The target is a BON domain-containing protein from an unclassified member of the Elusimicrobiota, and the sequence used here may be only one domain of it. The binder is a minibinder of 63 residues whose contacts come from two helices. Everything below is computed, not measured: structures of the complexes are predicted, and each substitution is judged by how good its predicted interface looks. Whether any of these designs binds in reality is unknown.

Target sequence: MVDFSRKMDWQINNNVKVELVKRWINVQKLSISSIKGNVEIKGEIEFTGKLAQDKDRTAILNFLKMTDLALRGISNVRSVKWNITGWQRVGNRWIQTTEGQKKEAQQKETVKEQEHGGE

Starting design: SAEENRRLIASFKQLANDLQKMIDFFEARGLAPDHVENMKSLHREMKKTIKDIAELFAAEAAQ

This is the structural model for those sequences.
Amino acid sequence: MVDFSRKMDWQINNNVKVELVKRWINVQKLSISSIKGNVEIKGEIEFTGKLAQDKDRTAILNFLKMTDLALRGISNVRSVKWNITGWQRVGNRWIQTTEGQKKEAQQKETVKEQEHGGE
Amino acid sequence: SAEENRRLIASFKQLANDLQKMIDFFEARGLAPDHVENMKSLHREMKKTIKDIAELFAAEAAQ
């Protein structure tokens, strides 16, 4: 037997996933749930298309801010909680976490080694 | 209710249809193949969900 709250949460889940895809986010890297309109998004933010290439930190932070606003505007959504690698929402703004800064630094080191070694 | 169930399924079908239109647009132009695969993967999930939910609702109505 399926109650109204569960049906609403299925609708929210689908709407959230499509909104993320429209914003060039790889939803296959995310676990998305909704319980009585309380949305939780876990995993890793990965962009697709042209956005998957050289994206600076400030552009990513603004993109996450706009995405979060869009999700909170979806019908019947009561809250949006993010538990994603490297980024965190604080109030109305976003920051890159220490873990994210460390991972970015390690990625730059790997690219530099490949360029040097391959030349 | 049965009306609520039909509206939910119709809503899911419309959303899946909108996603298919985006897939068709990008494929026709050869744009962003990784994004097309992202959209196709979600589209497959939505089609399966629609089928599973429709079957669940049909089973409930038969009781």

The site on the target is mostly one helical stretch, running from Phe4 through Trp10, Asn14, Lys17 and Val18 to Val21 and Lys22. Loops at Met1-Val2, Trp24-Asn26 and Thr48-Gly49 extend it. It mixes greasy patches, exposed lysines and free backbone groups. In the starting design, binder helix 1 lays Leu8, Phe12, Leu15, Met22 and Phe26 along this surface. Helix 2 adds Leu42, Ile53, Leu56 and Phe57, along with polar residues such as Asp34, His35, Asn38 and Glu45. Each mutant below is compared with the working design, the best one so far.

The first mutant is Asp34Leu, near the start of binder helix 2. Asp34 rests against target Thr48 and hydrogen-bonds to the backbone of Gly49. The substitution is predicted to be harmful, and the working design stays as it is. Leu34 has no steady contact with the target, and binder His35 loses its packing against Thr48. Probably the loop wants a polar partner, and leucine's side chain cannot hydrogen-bond.

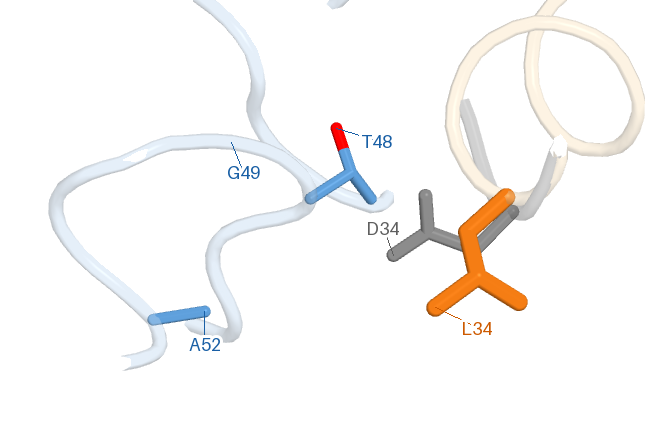
Asp34Leu, with the old side chain in gray, the new one in orange and target residues Thr48, Gly49 and Ala52 in blue. In every panel, a dashed line is a polar contact in that particular model; only those that persist from model to model count as bonds in the text.

Leu42Tyr changes the middle of helix 2, where Leu42 sits against target Lys17, Val18 and Val21. Predicted affinity decreases sharply, so Leu42 is kept. The mutant's predicted complex is too uncertain to read contacts from. One possible reason is that the larger, partly polar tyrosine suits this mainly greasy spot poorly.

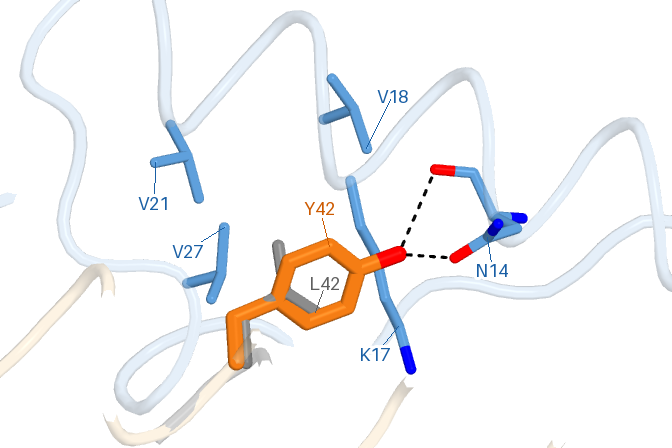
Leu42Tyr, drawn with target residues Asn14, Lys17, Val18, Val21 and Val27.

Gln20Lys lies on helix 1, where Gln20 makes no steady contact with the target. The substitution is predicted to be harmless, with almost no change, and it is not carried forward. Lys20 makes no steady contact either, which fits a position that plays little part in the interface.

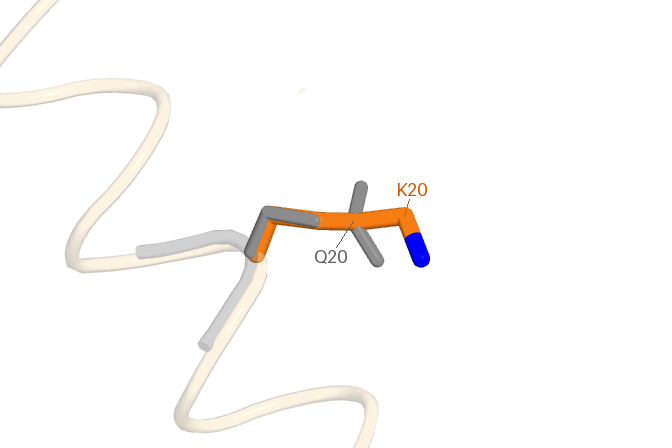
Gln20Lys, where no target residue is close enough to be drawn.

Leu8Lys is also on helix 1. Leu8 packs against target Lys7 and Gln11. This substitution is predicted to be very damaging, and the working design keeps Leu8. Lys8 only grazes target Met8 and Gln11, while binder Asn5 loses its hydrogen bond to Lys7 and binder Phe57 loses Trp10. A likely reason is that a positive charge replaces a greasy contact close to the target's own Lys7.

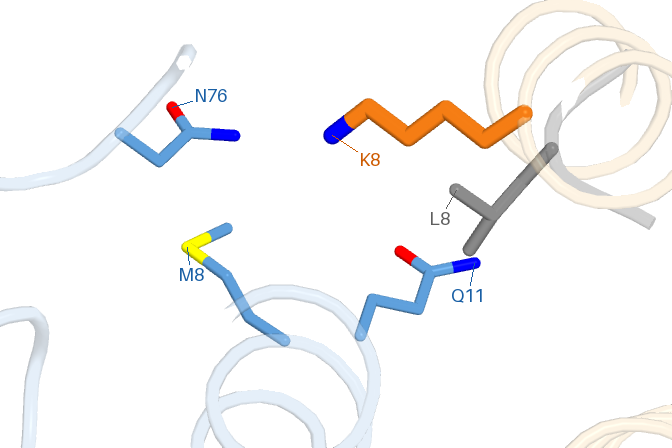
Leu8Lys, with the old binder laid onto the new pose and target residues Met8, Gln11 and Asn76 drawn.

Asn38Gln keeps the amide but lengthens the side chain. On helix 2, Asn38 hydrogen-bonds to the backbone of target Ile25 and Val27 and packs against Asn26 and Thr48. Predicted affinity falls steeply, and Asn38 stays. Gln38 touches only Asn26, and binder Asp34 loses both Thr48 and Gly49. The extra length probably fits this spot badly, since the polarity is unchanged.

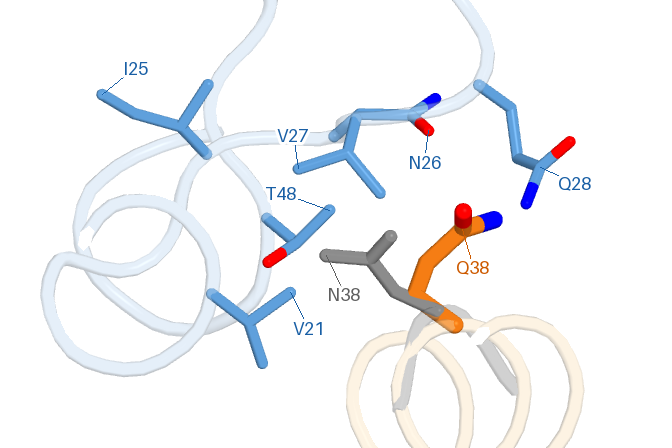
Asn38Gln, drawn with target residues Val21, Ile25, Asn26, Val27, Gln28 and Thr48.

Glu4Met is near the beginning of helix 1, where Glu4 makes only loose contact with target Phe4 and Lys7. The substitution is predicted to be tolerated, with little difference either way, and is not adopted. Met4 finds no steady contact, although binder Leu56 now reaches Trp10. The original contact was probably too weak for its loss to matter much.

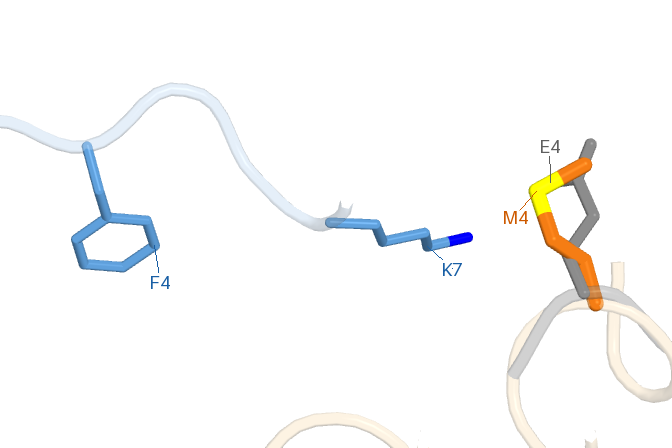
Glu4Met, drawn with target residues Phe4 and Lys7.

His35Thr alters a residue on helix 2 that packs against target Val21, Trp24 and Thr48 and hydrogen-bonds to Thr48. The mutant is predicted to be strongly damaging, so His35 remains. Its complex is not predicted with enough confidence to describe new contacts. Threonine is polar but much smaller than histidine, so it may fill too little of this space.

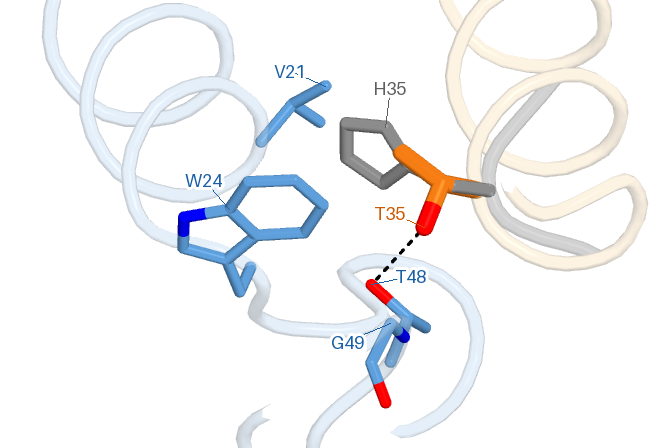
His35Thr, drawn with target residues Val21, Trp24, Thr48 and Gly49.

Thr49Gln is further along helix 2, at a position where Thr49 has no steady contact with the target. The substitution is predicted to be advantageous, and it is carried forward into the working design. Gln49 hydrogen-bonds to target Asn14. The longer side chain, ending in an amide, likely reaches a polar partner that threonine does not.

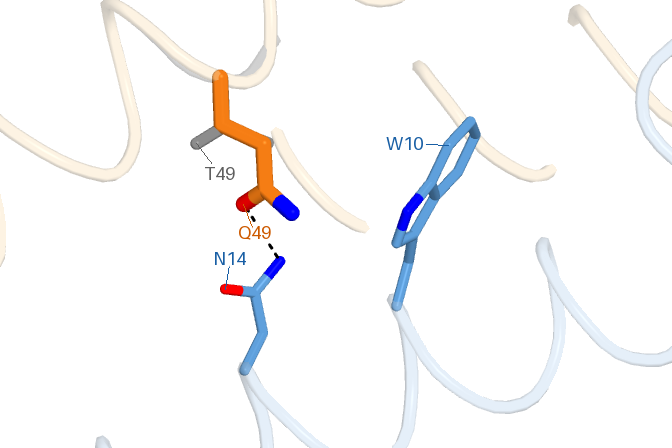
Thr49Gln, drawn with target residues Trp10 and Asn14.

Phe57Met, towards the end of helix 2, replaces an aromatic ring that lies against target Lys7. Predicted affinity drops by a large margin, and Phe57 is retained. Met57 makes no steady contact, and two neighbors suffer: binder Leu56 loses Val2, and binder Glu60 loses its hydrogen bond to the Val2 backbone. Methionine is greasy too, so the aromatic ring itself may be what matters beside the lysine.

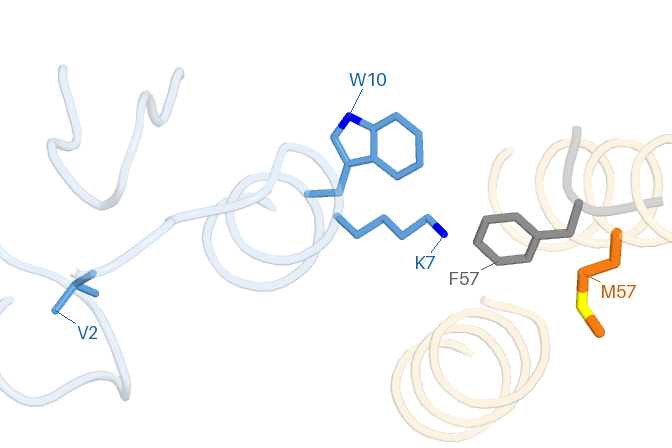
Phe57Met, drawn with target residues Val2, Lys7 and Trp10.

Ser41Ala removes a hydroxyl from helix 2. Ser41 both hydrogen-bonds to target Gln28 and packs against it. The mutant is predicted to be harmless, roughly level with the working design, which keeps Ser41. Ala41 still packs against Gln28, so the lost hydrogen bond seems to be worth little here.

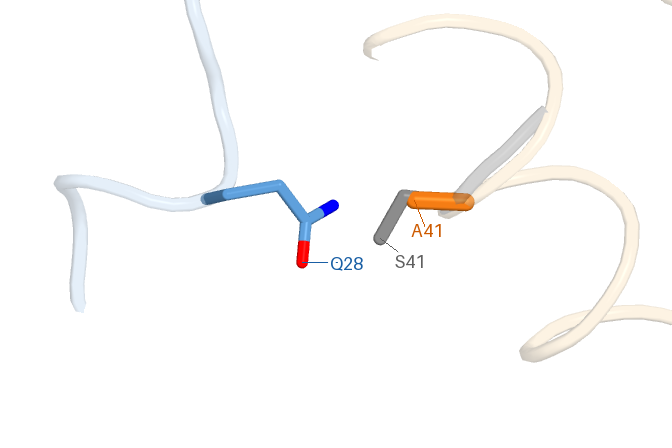
Ser41Ala, drawn with target residue Gln28.

His35Gln returns to the position facing target Val21, Trp24 and Thr48, where histidine packs against all three and hydrogen-bonds to Thr48. This time the substitution is predicted to be helpful, and Gln35 joins Gln49 in the working design. Gln35 keeps the Thr48 hydrogen bond and the packing on Trp24 and Thr48, and it adds a hydrogen bond to the Val21 backbone. That additional polar contact is the likely gain.

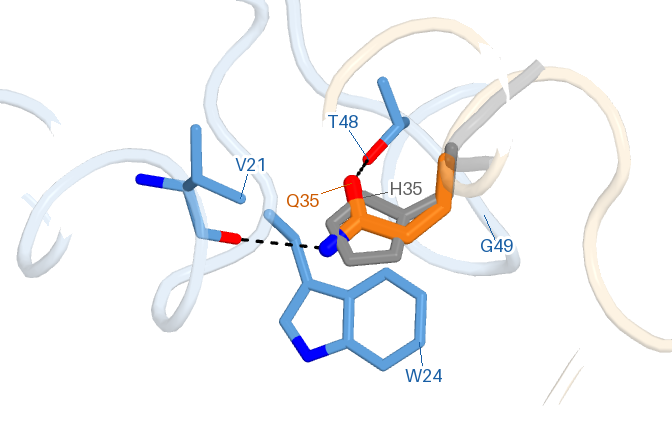
His35Gln, drawn with target residues Val21, Trp24, Thr48 and Gly49.

Glu45Trp swaps a negative charge on helix 2 for a large aromatic ring. Glu45 forms a salt bridge with target Lys17. The substitution is predicted to be severely harmful, and Glu45 stays. Trp45 does pack against Asn14 and Lys17, but the salt bridge is gone, and so is the hydrogen bond from binder Gln49 to Asn14. Contact alone apparently does not make up for the lost charge pairing.

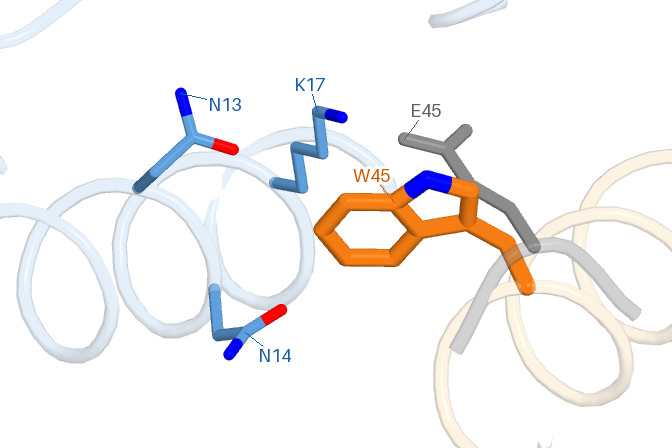
Glu45Trp, drawn with target residues Asn13, Asn14 and Lys17.

Glu60Thr is near the end of helix 2, where Glu60 packs against target Met1 and hydrogen-bonds to the backbone of Val2. Predicted affinity is essentially unchanged, and the working design keeps Glu60. Thr60 just brushes Met1. These contacts, near the target's first residues, seem to contribute little.

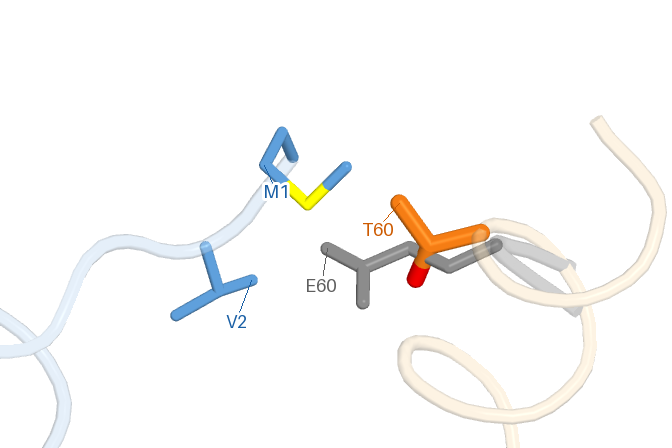
Glu60Thr, drawn with target residues Met1 and Val2.

Gln35Trp tests a bulky aromatic at position 35, in place of the glutamine that hydrogen-bonds to Thr48 and the Val21 backbone and packs against Trp24 and Thr48. The mutant is predicted to be highly damaging, and Gln35 is kept. Trp35 packs against Val21, Trp24 and Thr48 and keeps the Val21 hydrogen bond, but loses the one to Thr48. Elsewhere, binder Leu8 loses Trp10 and Asn38 loses Thr48. These losses point the right way, though they do not clearly explain so large a drop.

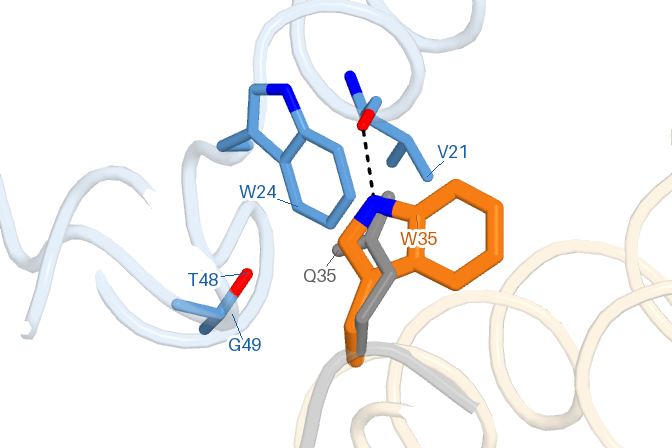
Gln35Trp, drawn with target residues Val21, Trp24, Thr48 and Gly49.

Asn38Ala cuts back the side chain that hydrogen-bonds to the backbone of target Ile25 and Val27 and packs against Asn26 and Thr48. The substitution is predicted to be very harmful, so Asn38 is retained. Ala38 makes only slight contact with Asn26 and Gln28. Alanine has no side-chain amide to replace the lost hydrogen bonds, which is the probable cause.

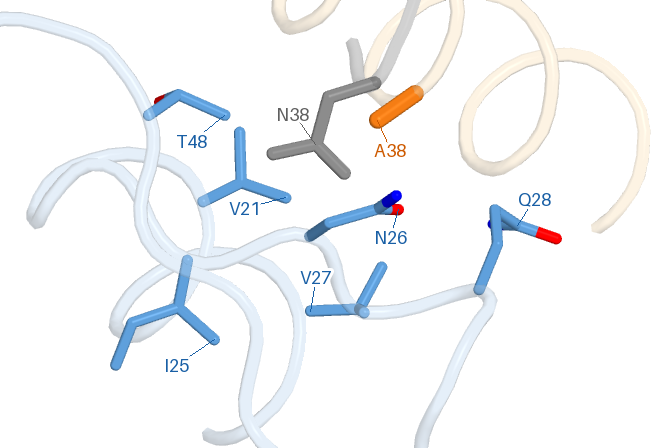
Asn38Ala, drawn with target residues Val21, Ile25, Asn26, Val27, Gln28 and Thr48.

Asn5Gln lengthens a side chain near the start of helix 1, where Asn5 hydrogen-bonds to target Lys7. Predicted affinity decreases, and the working design keeps Asn5. Gln5 packs against Phe4 instead, while binder Leu8 loses Trp10, Leu42 loses Val21 and Phe57 loses Lys7. The longer amide probably gives up a useful polar contact, but the changes elsewhere make it hard to assign the effect to that alone.

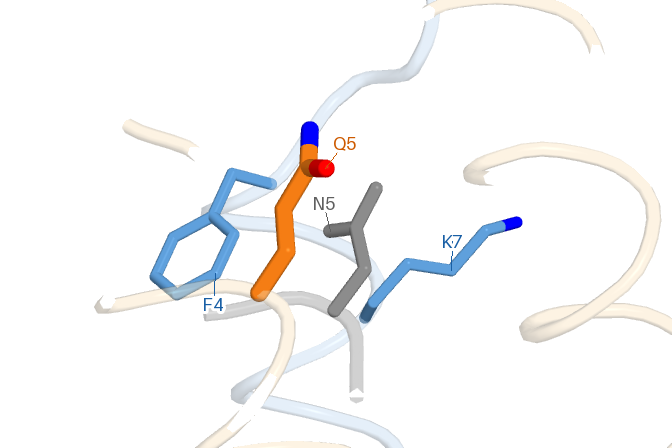
Asn5Gln, drawn with target residues Phe4 and Lys7.

The best design overall is the starting sequence with two substitutions, Thr49Gln and His35Gln. It is predicted to be far better than the start, and its interface is predicted with confidence.

Final design: SAEENRRLIASFKQLANDLQKMIDFFEARGLAPDQVENMKSLHREMKKQIKDIAELFAAEAAQ

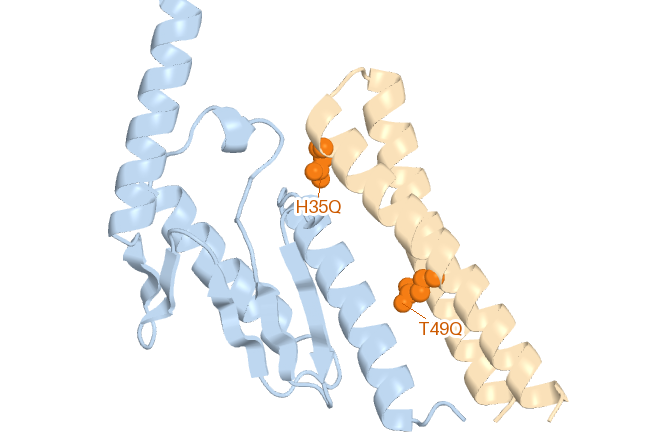
The whole final complex, with the target in pale blue, the binder in pale orange and the side chains that differ from the start, Gln35 and Gln49, as orange spheres.

For this target, the predictions favor a binder that joins a greasy core to a few well-placed polar groups. Leucine is favored at positions 8 and 42, against the target's main helix: lysine fails at the first and tyrosine at the second. Position 57 wants an aromatic ring near Lys7 and Trp10, since methionine does not replace phenylalanine. Phe12, Leu15, Phe26 and Ile53 also line the predicted interface, but they are untested, so their importance is only inferred.

Among the polar positions, 38 is the strictest: asparagine suits the Ile25-Val27 backbone, while both a longer amide and a bare alanine do badly. Position 35 favors a mid-sized polar side chain, with glutamine ahead of histidine and both threonine and tryptophan far behind. Position 34 favors aspartate over leucine beside Thr48 and Gly49, position 45 favors a negative charge facing Lys17, and position 49 gains from a glutamine that reaches Asn14. Asparagine is preferred to glutamine at position 5, though that result is harder to trace to a single contact.

Positions 4, 20, 41 and 60 tolerate the changes tried, so they matter less. What to avoid is a positive charge in the greasy contact by Lys7, bulk added at positions 35 or 45 at the cost of polar contacts, and the assumption that a similar side chain will do the same job.